Engineer: Which surface of the target does this binder cover? The target is an endoribonuclease from Gammaproteobacteria, and its partner is a 94-residue minibinder.

Target sequence: MSSHLVMQNIEALTSPGGHYSHVVTANNMSFISGLLPLDKNGVPLTDKPIEFQINQVLENLNACLIGIKAQKTDIAQVKMYITDINEWPVVNELYAKWIGEHKPARLVAGVKELHFGSKIEIEAMVIKEQTL

Starting binder: SNYRDYRVPEAEFDSDLFDEVDLKNIEVAIDKKKGIGEFELKDIEVDGKIYNANGVAVAYEGELTLFLSFQAKDGEGQFIAKFTVPLKDVELLN

Folding the sequences together gives this model.
Amino acid sequence: MSSHLVMQNIEALTSPGGHYSHVVTANNMSFISGLLPLDKNGVPLTDKPIEFQINQVLENLNACLIGIKAQKTDIAQVKMYITDINEWPVVNELYAKWIGEHKPARLVAGVKELHFGSKIEIEAMVIKEQTL
Amino acid sequence: SNYRDYRVPEAEFDSDLFDEVDLKNIEVAIDKKKGIGEFELKDIEVDGKIYNANGVAVAYEGELTLFLSFQAKDGEGQFIAKFTVPLKDVELLN
């Protein structure tokens, strides 16, 4: 058992459906697993347009932030995977509204497909201020 | 100008942190072609703390859904909230 890695599942999210943890933390750095547009009961919003799916993913990301006692301004990196790159402008608009003035490192990539027929998946890395 | 202006008289938001977040008279402007609109709420008190919120409203399949992201003004705390209502139950202003 690793003593330097804290593996944590977020109670407000549906349990992981595979061999992973919601969040893995080392010191003040947390690695958040790829978040899909699944509601709290694990039901995918794949029959909804992209606006609903990104908002569900951001809701899930916020639940992870709360669970590790972090704020949006502690997000250091965001990686976004979308199945239709033509939807990037609307995704960017809604993400920018959610993140505000904070500008973390960012990747956006088009992918062939995502689990459950999702349109978007987001992973994030969080770095909290160290306490002495 | 191709917006529909709506007033939501009462919104009982489902939030990820608080059991109930109840707001009144939220006004949103929805782009008729896109079916979306952005809005802001300022100085909202929730559980003894003051928040500002960024919001997106989406009109889809006869419903209006409000997605809100709240940030505490003191810099400590955030939560999100969502509310859905049939468009027939909101007030059209124009």

Analyst: Mostly a helical face, spanning target E51 to I66 and V90 to W98, plus nearby loops. The binder lays a beta sheet across it. All structures and outcomes here are computed, and none has been checked by experiment.

Engineer: Call the best design so far the template, and compare each candidate with it. What does F39->D do? Binder F39 only grazes target K97.

Analyst: It is predicted to bind more weakly, with no reliable placement on the target. The phenylalanine may support the binder's own core, where a charge would be costly.

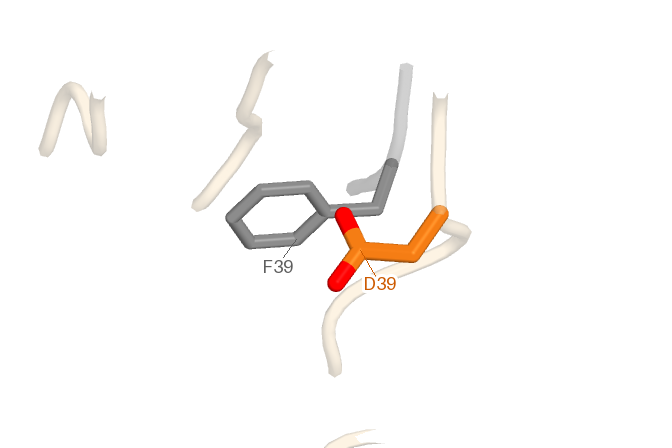
F39->D, with the old side chain gray and the new one orange; target residues, blue in close-ups, are too distant to appear here. Throughout, dashed lines are the polar contacts of just the one model drawn; the text counts only contacts that most of the models share.

Engineer: And T65->V, where the threonine rests against target F52?

Analyst: That substitution is predicted to be harmful, and the new contacts are uncertain. Valine is about the same size, so the hydroxyl may matter, although no hydrogen bond to the target explains it.

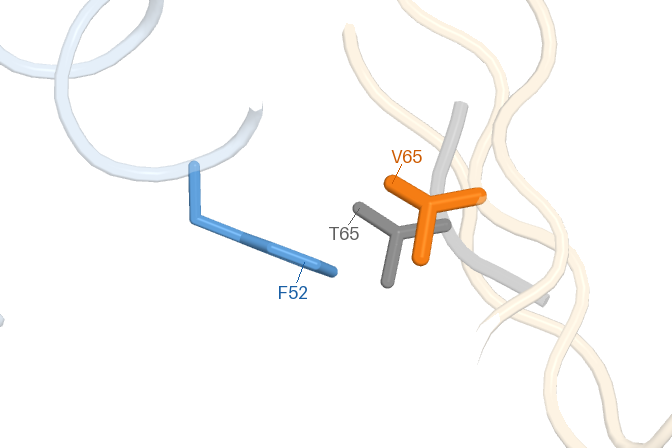
T65->V beside target F52.

Engineer: Binder F79 has only a glancing contact with target N62. What about F79->S?

Analyst: A weaker binder is expected, its position unresolved. Losing a large ring probably leaves a gap in the binder's own packing.

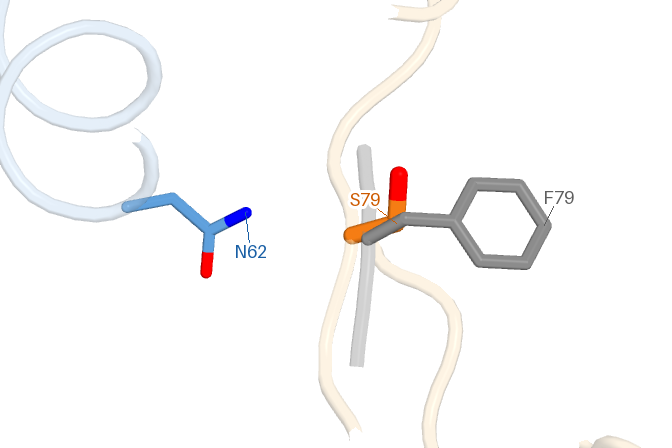
F79->S, laid onto the earlier design's pose, near target N62.

Engineer: How does Y60->K fare? The tyrosine lies against target P49 and F52.

Analyst: Binding is predicted to weaken, and no dependable arrangement emerges. Proline and phenylalanine both pair well with a flat aromatic ring, which a flexible, charged lysine probably cannot imitate.

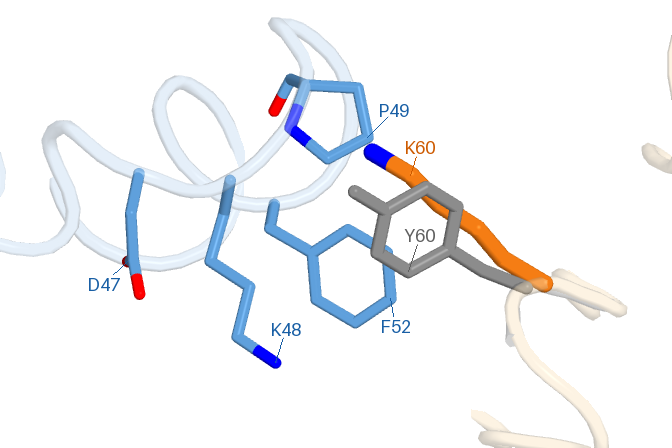
Y60->K, laid onto the earlier design's pose, with target D47, K48, P49 and F52.

Engineer: Back at binder F39, on the fringe of target K97, what about F39->W?

Analyst: This candidate is expected to be a weaker binder, and its contacts are unclear. With both aspartate and tryptophan disfavored, the position may need phenylalanine's particular size as well as its hydrophobicity.

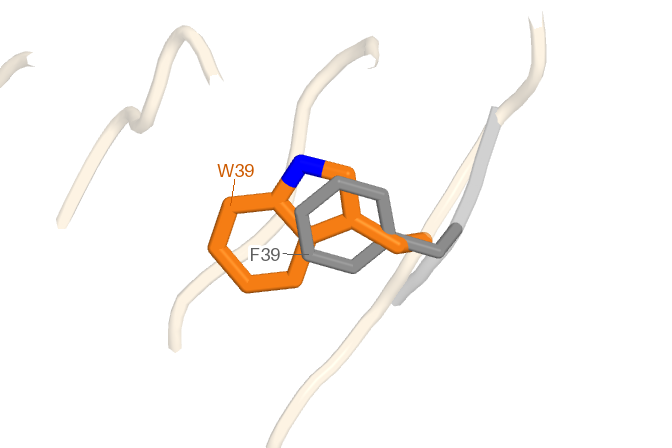
F39->W, with no target residue near enough to draw.

Engineer: And G55->W? The glycine just brushes target K97.

Analyst: It is predicted to be harmful, leaving the complex poorly defined. There may be no room for so large a side chain.

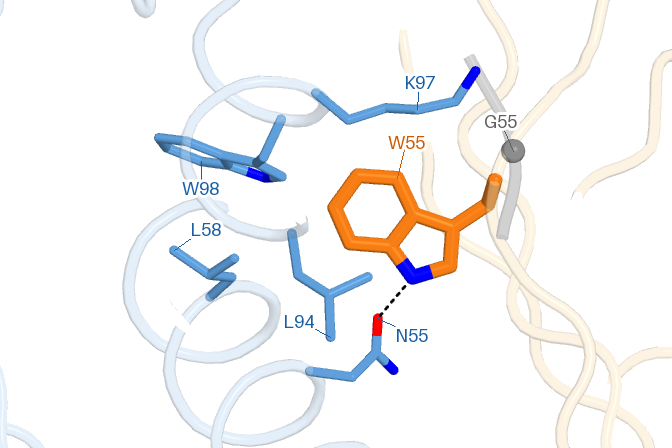
G55->W with target N55, L58, L94, K97 and W98.

Engineer: Binder Q78 hydrogen-bonds to the backbone of target A70. What happens with Q78->T?

Analyst: The prediction is weaker binding, without a trustworthy geometry. Threonine is polar too, but probably too short to reach that backbone.

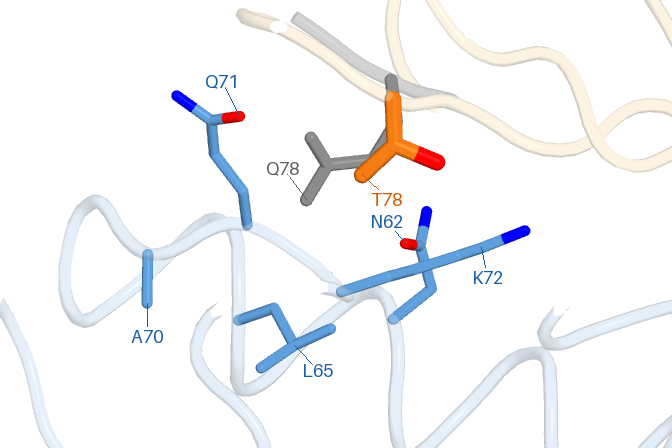
Q78->T with target N62, L65, A70, Q71 and K72.

Engineer: What about E38->L? The glutamate lies against target K97, forms a salt bridge with it, and sits near target E93.

Analyst: It is predicted to bind far more tightly and becomes the template. Leucine contacts both target E93 and K97, and the backbone of binder F39 gains a hydrogen bond to that lysine. Removing the repulsion between glutamates, while covering the hydrocarbon parts of two charged side chains, apparently outweighs the lost salt bridge.

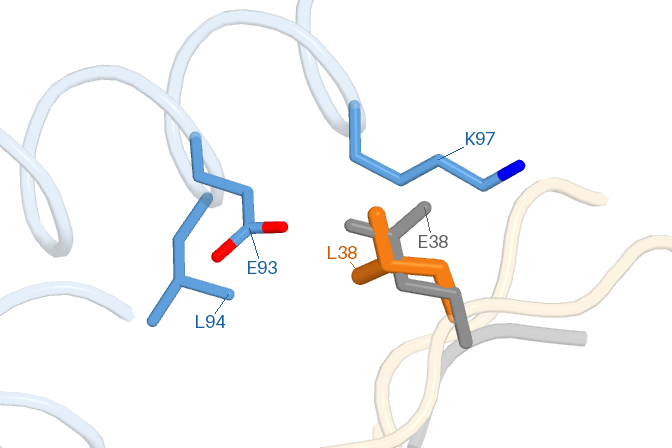
E38->L with target E93, L94 and K97.

Engineer: Binder N54 leans on target K97 and hydrogen-bonds to its backbone. How does N54->W compare?

Analyst: A much weaker binder is expected, with no settled position. Tryptophan probably cannot reproduce the small amide's hydrogen bond, and may crowd the site.

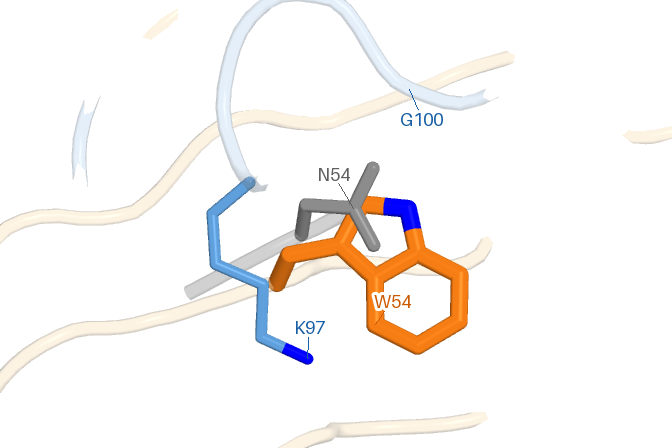
N54->W near target K97 and G100.

Engineer: And Y60->L, replacing the ring against target P49 and F52?

Analyst: It is predicted to be very harmful, and its contacts cannot be assigned. Since lysine and leucine both fall short, hydrophobicity alone seems insufficient, and tyrosine's shape or reach probably matters.

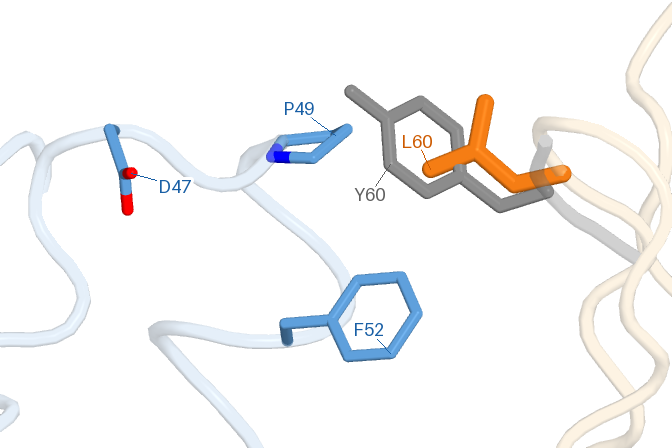
Y60->L with target D47, P49 and F52.

Engineer: Binder E76, in a loop, makes scant contact with target Q71. What does E76->Y do?

Analyst: This candidate is predicted to bind much more weakly. Tyrosine hardly engages target Q71 either, while hydrogen bonds disappear elsewhere, from binder D16 to target N62 and from binder N54 to the target K97 backbone. The binder may shift as a whole, but the local contacts do not explain why.

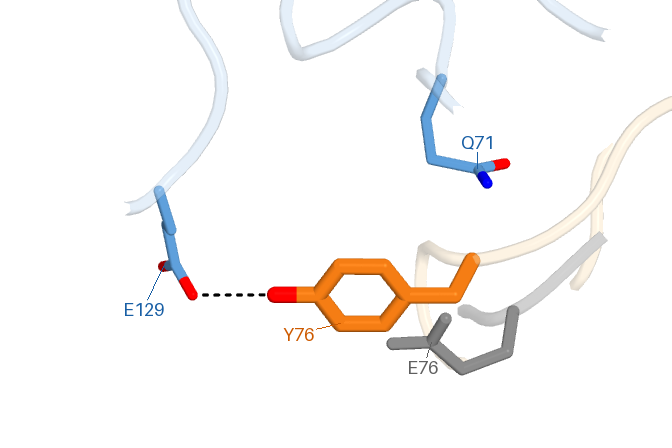
E76->Y with target Q71 and E129.

Engineer: What about S69->I? The serine hydrogen-bonds to target K72.

Analyst: Far weaker binding is predicted, with the docking uncertain. Isoleucine has no hydroxyl to accept that bond, and its nonpolar bulk probably suits the lysine's charged tip poorly.

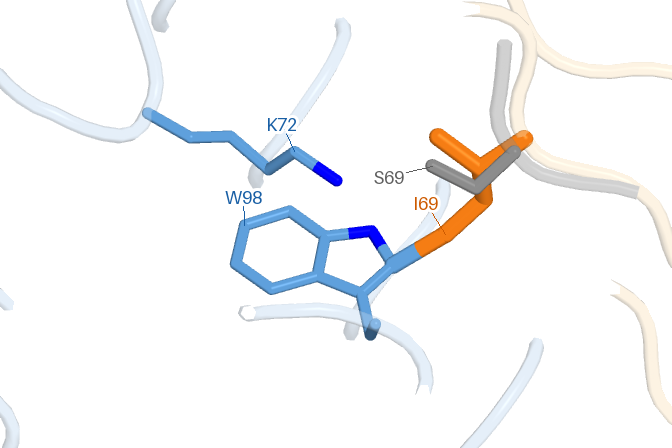
S69->I with target K72 and W98.

Engineer: Binder I80 sits against target E59 and N62. How does I80->F fare?

Analyst: It is expected to be a stronger binder, so F80 joins L38 in the template. The ring keeps both contacts and also reaches target W98, likely filling space that isoleucine leaves open beside an aromatic partner.

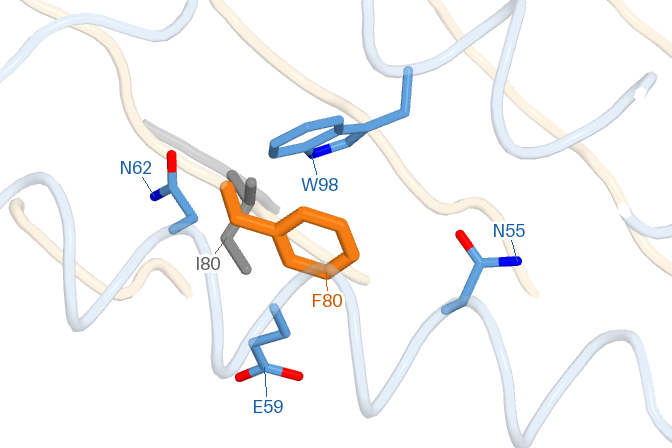
I80->F with target N55, E59, N62 and W98.

Engineer: And E76->Q, at the loop position that skims target Q71?

Analyst: It is predicted to be harmless, with binding about unchanged, and the template keeps E76. Glutamine stays marginal to target Q71, and binder K82 gains a hydrogen bond to target Q56 without evident benefit. The charge at binder position 76 seems dispensable, although a bulky ring is poorly tolerated.

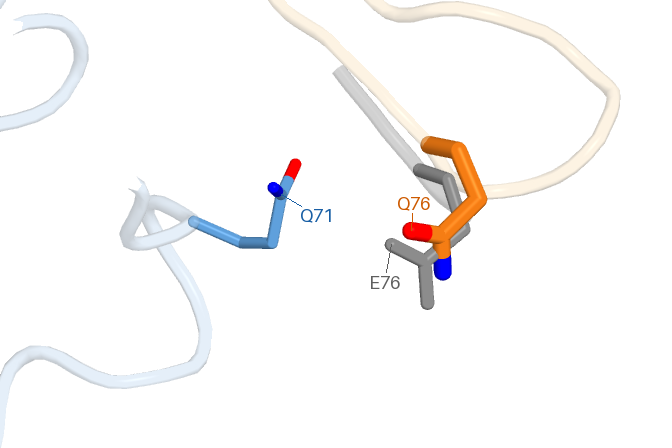
E76->Q beside target Q71.

Engineer: Binder Q78 now touches target Q71 as well as bonding to the target A70 backbone. What about Q78->R?

Analyst: That candidate is expected to bind far more weakly and cannot be placed with confidence. Threonine is shorter, and arginine is longer and charged, so glutamine's length and neutral amide seem matched to this spot.

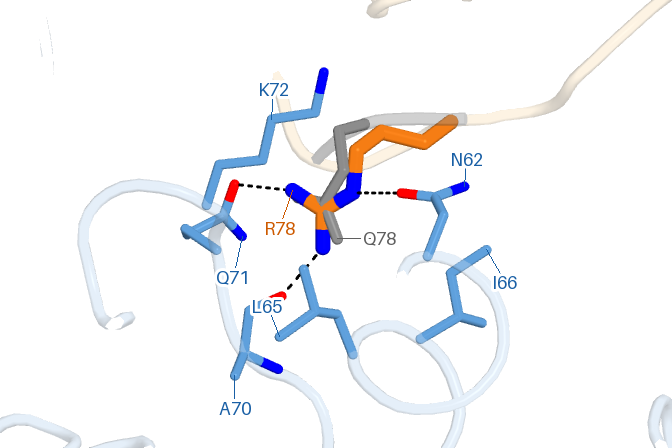
Q78->R with target N62, L65, I66, A70, Q71 and K72.

Engineer: What does I36->Y do? The isoleucine contacts target E51.

Analyst: The substitution is predicted to be helpful and enters the template. Tyrosine keeps that contact, extends over target V90, E93 and L94, and hydrogen-bonds to E93. Binder V56 loses its contact with target K97, but a ring covering nonpolar surface, with a hydroxyl for the neighboring acid, probably more than compensates.

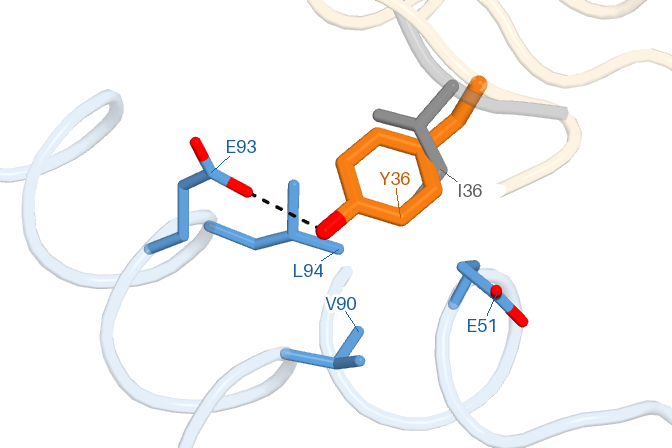
I36->Y with target E51, V90, E93 and L94.

Engineer: In this template, binder F80 meets target N55, E59, N62 and W98. And F80->W?

Analyst: It is predicted to bind more weakly, so F80 stays. Tryptophan keeps target E59 and N62 but loses N55 and W98, while binder Q78 picks up contact with target Q71. The site appears to fit phenylalanine better than either the smaller isoleucine or the larger tryptophan.

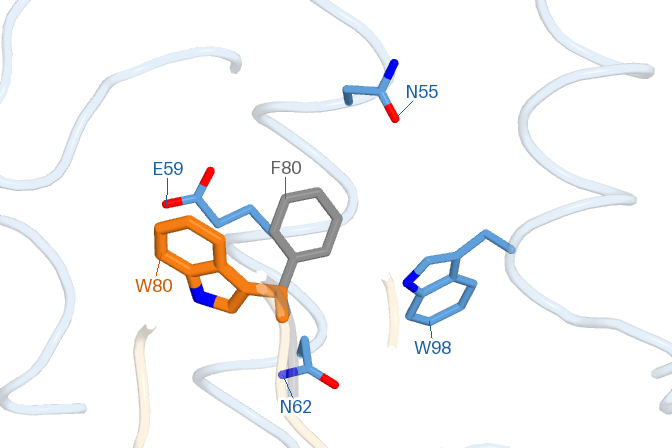
F80->W with target N55, E59, N62 and W98.

Engineer: Which candidate ranks highest overall?

Analyst: The one combining E38->L, I80->F and I36->Y. It is predicted to bind far more tightly than the start, with a confidently modelled interface.

Its sequence: SNYRDYRVPEAEFDSDLFDEVDLKNIEVAIDKKKGYGLFELKDIEVDGKIYNANGVAVAYEGELTLFLSFQAKDGEGQFFAKFTVPLKDVELLN

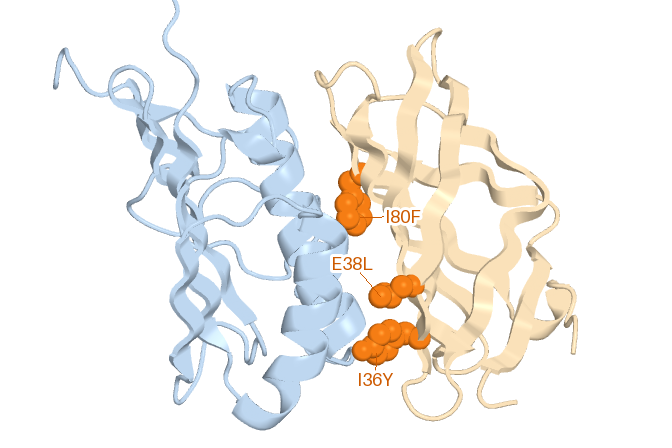
The whole final complex, with the target pale blue, the binder pale orange and the side chains that differ from the start as orange spheres.

Engineer: So what does this target want from a binder?

Analyst: The predictions favor well-fitted, uncharged side chains against its helices. That means tyrosine at binder position 36 to span target E51, V90, E93 and L94, leucine at 38 against target E93 and K97, and phenylalanine at 80 reaching target W98. They also favor keeping binder Y60 and T65 around target F52.

Around that packing, they favor polar side chains of the right length: binder N54 and Q78 for the target backbone at K97 and A70, and binder S69 for target K72. Binder F39, G55 and F79 seem best retained despite little side-chain contact with the target, possibly for the sake of fold and fit.

They argue against an acid facing target E93, against tryptophan at binder positions 39, 54, 55 and 80, and against tyrosine at 76. Extra bulk is predicted to help only where it fits the surface and adds contacts.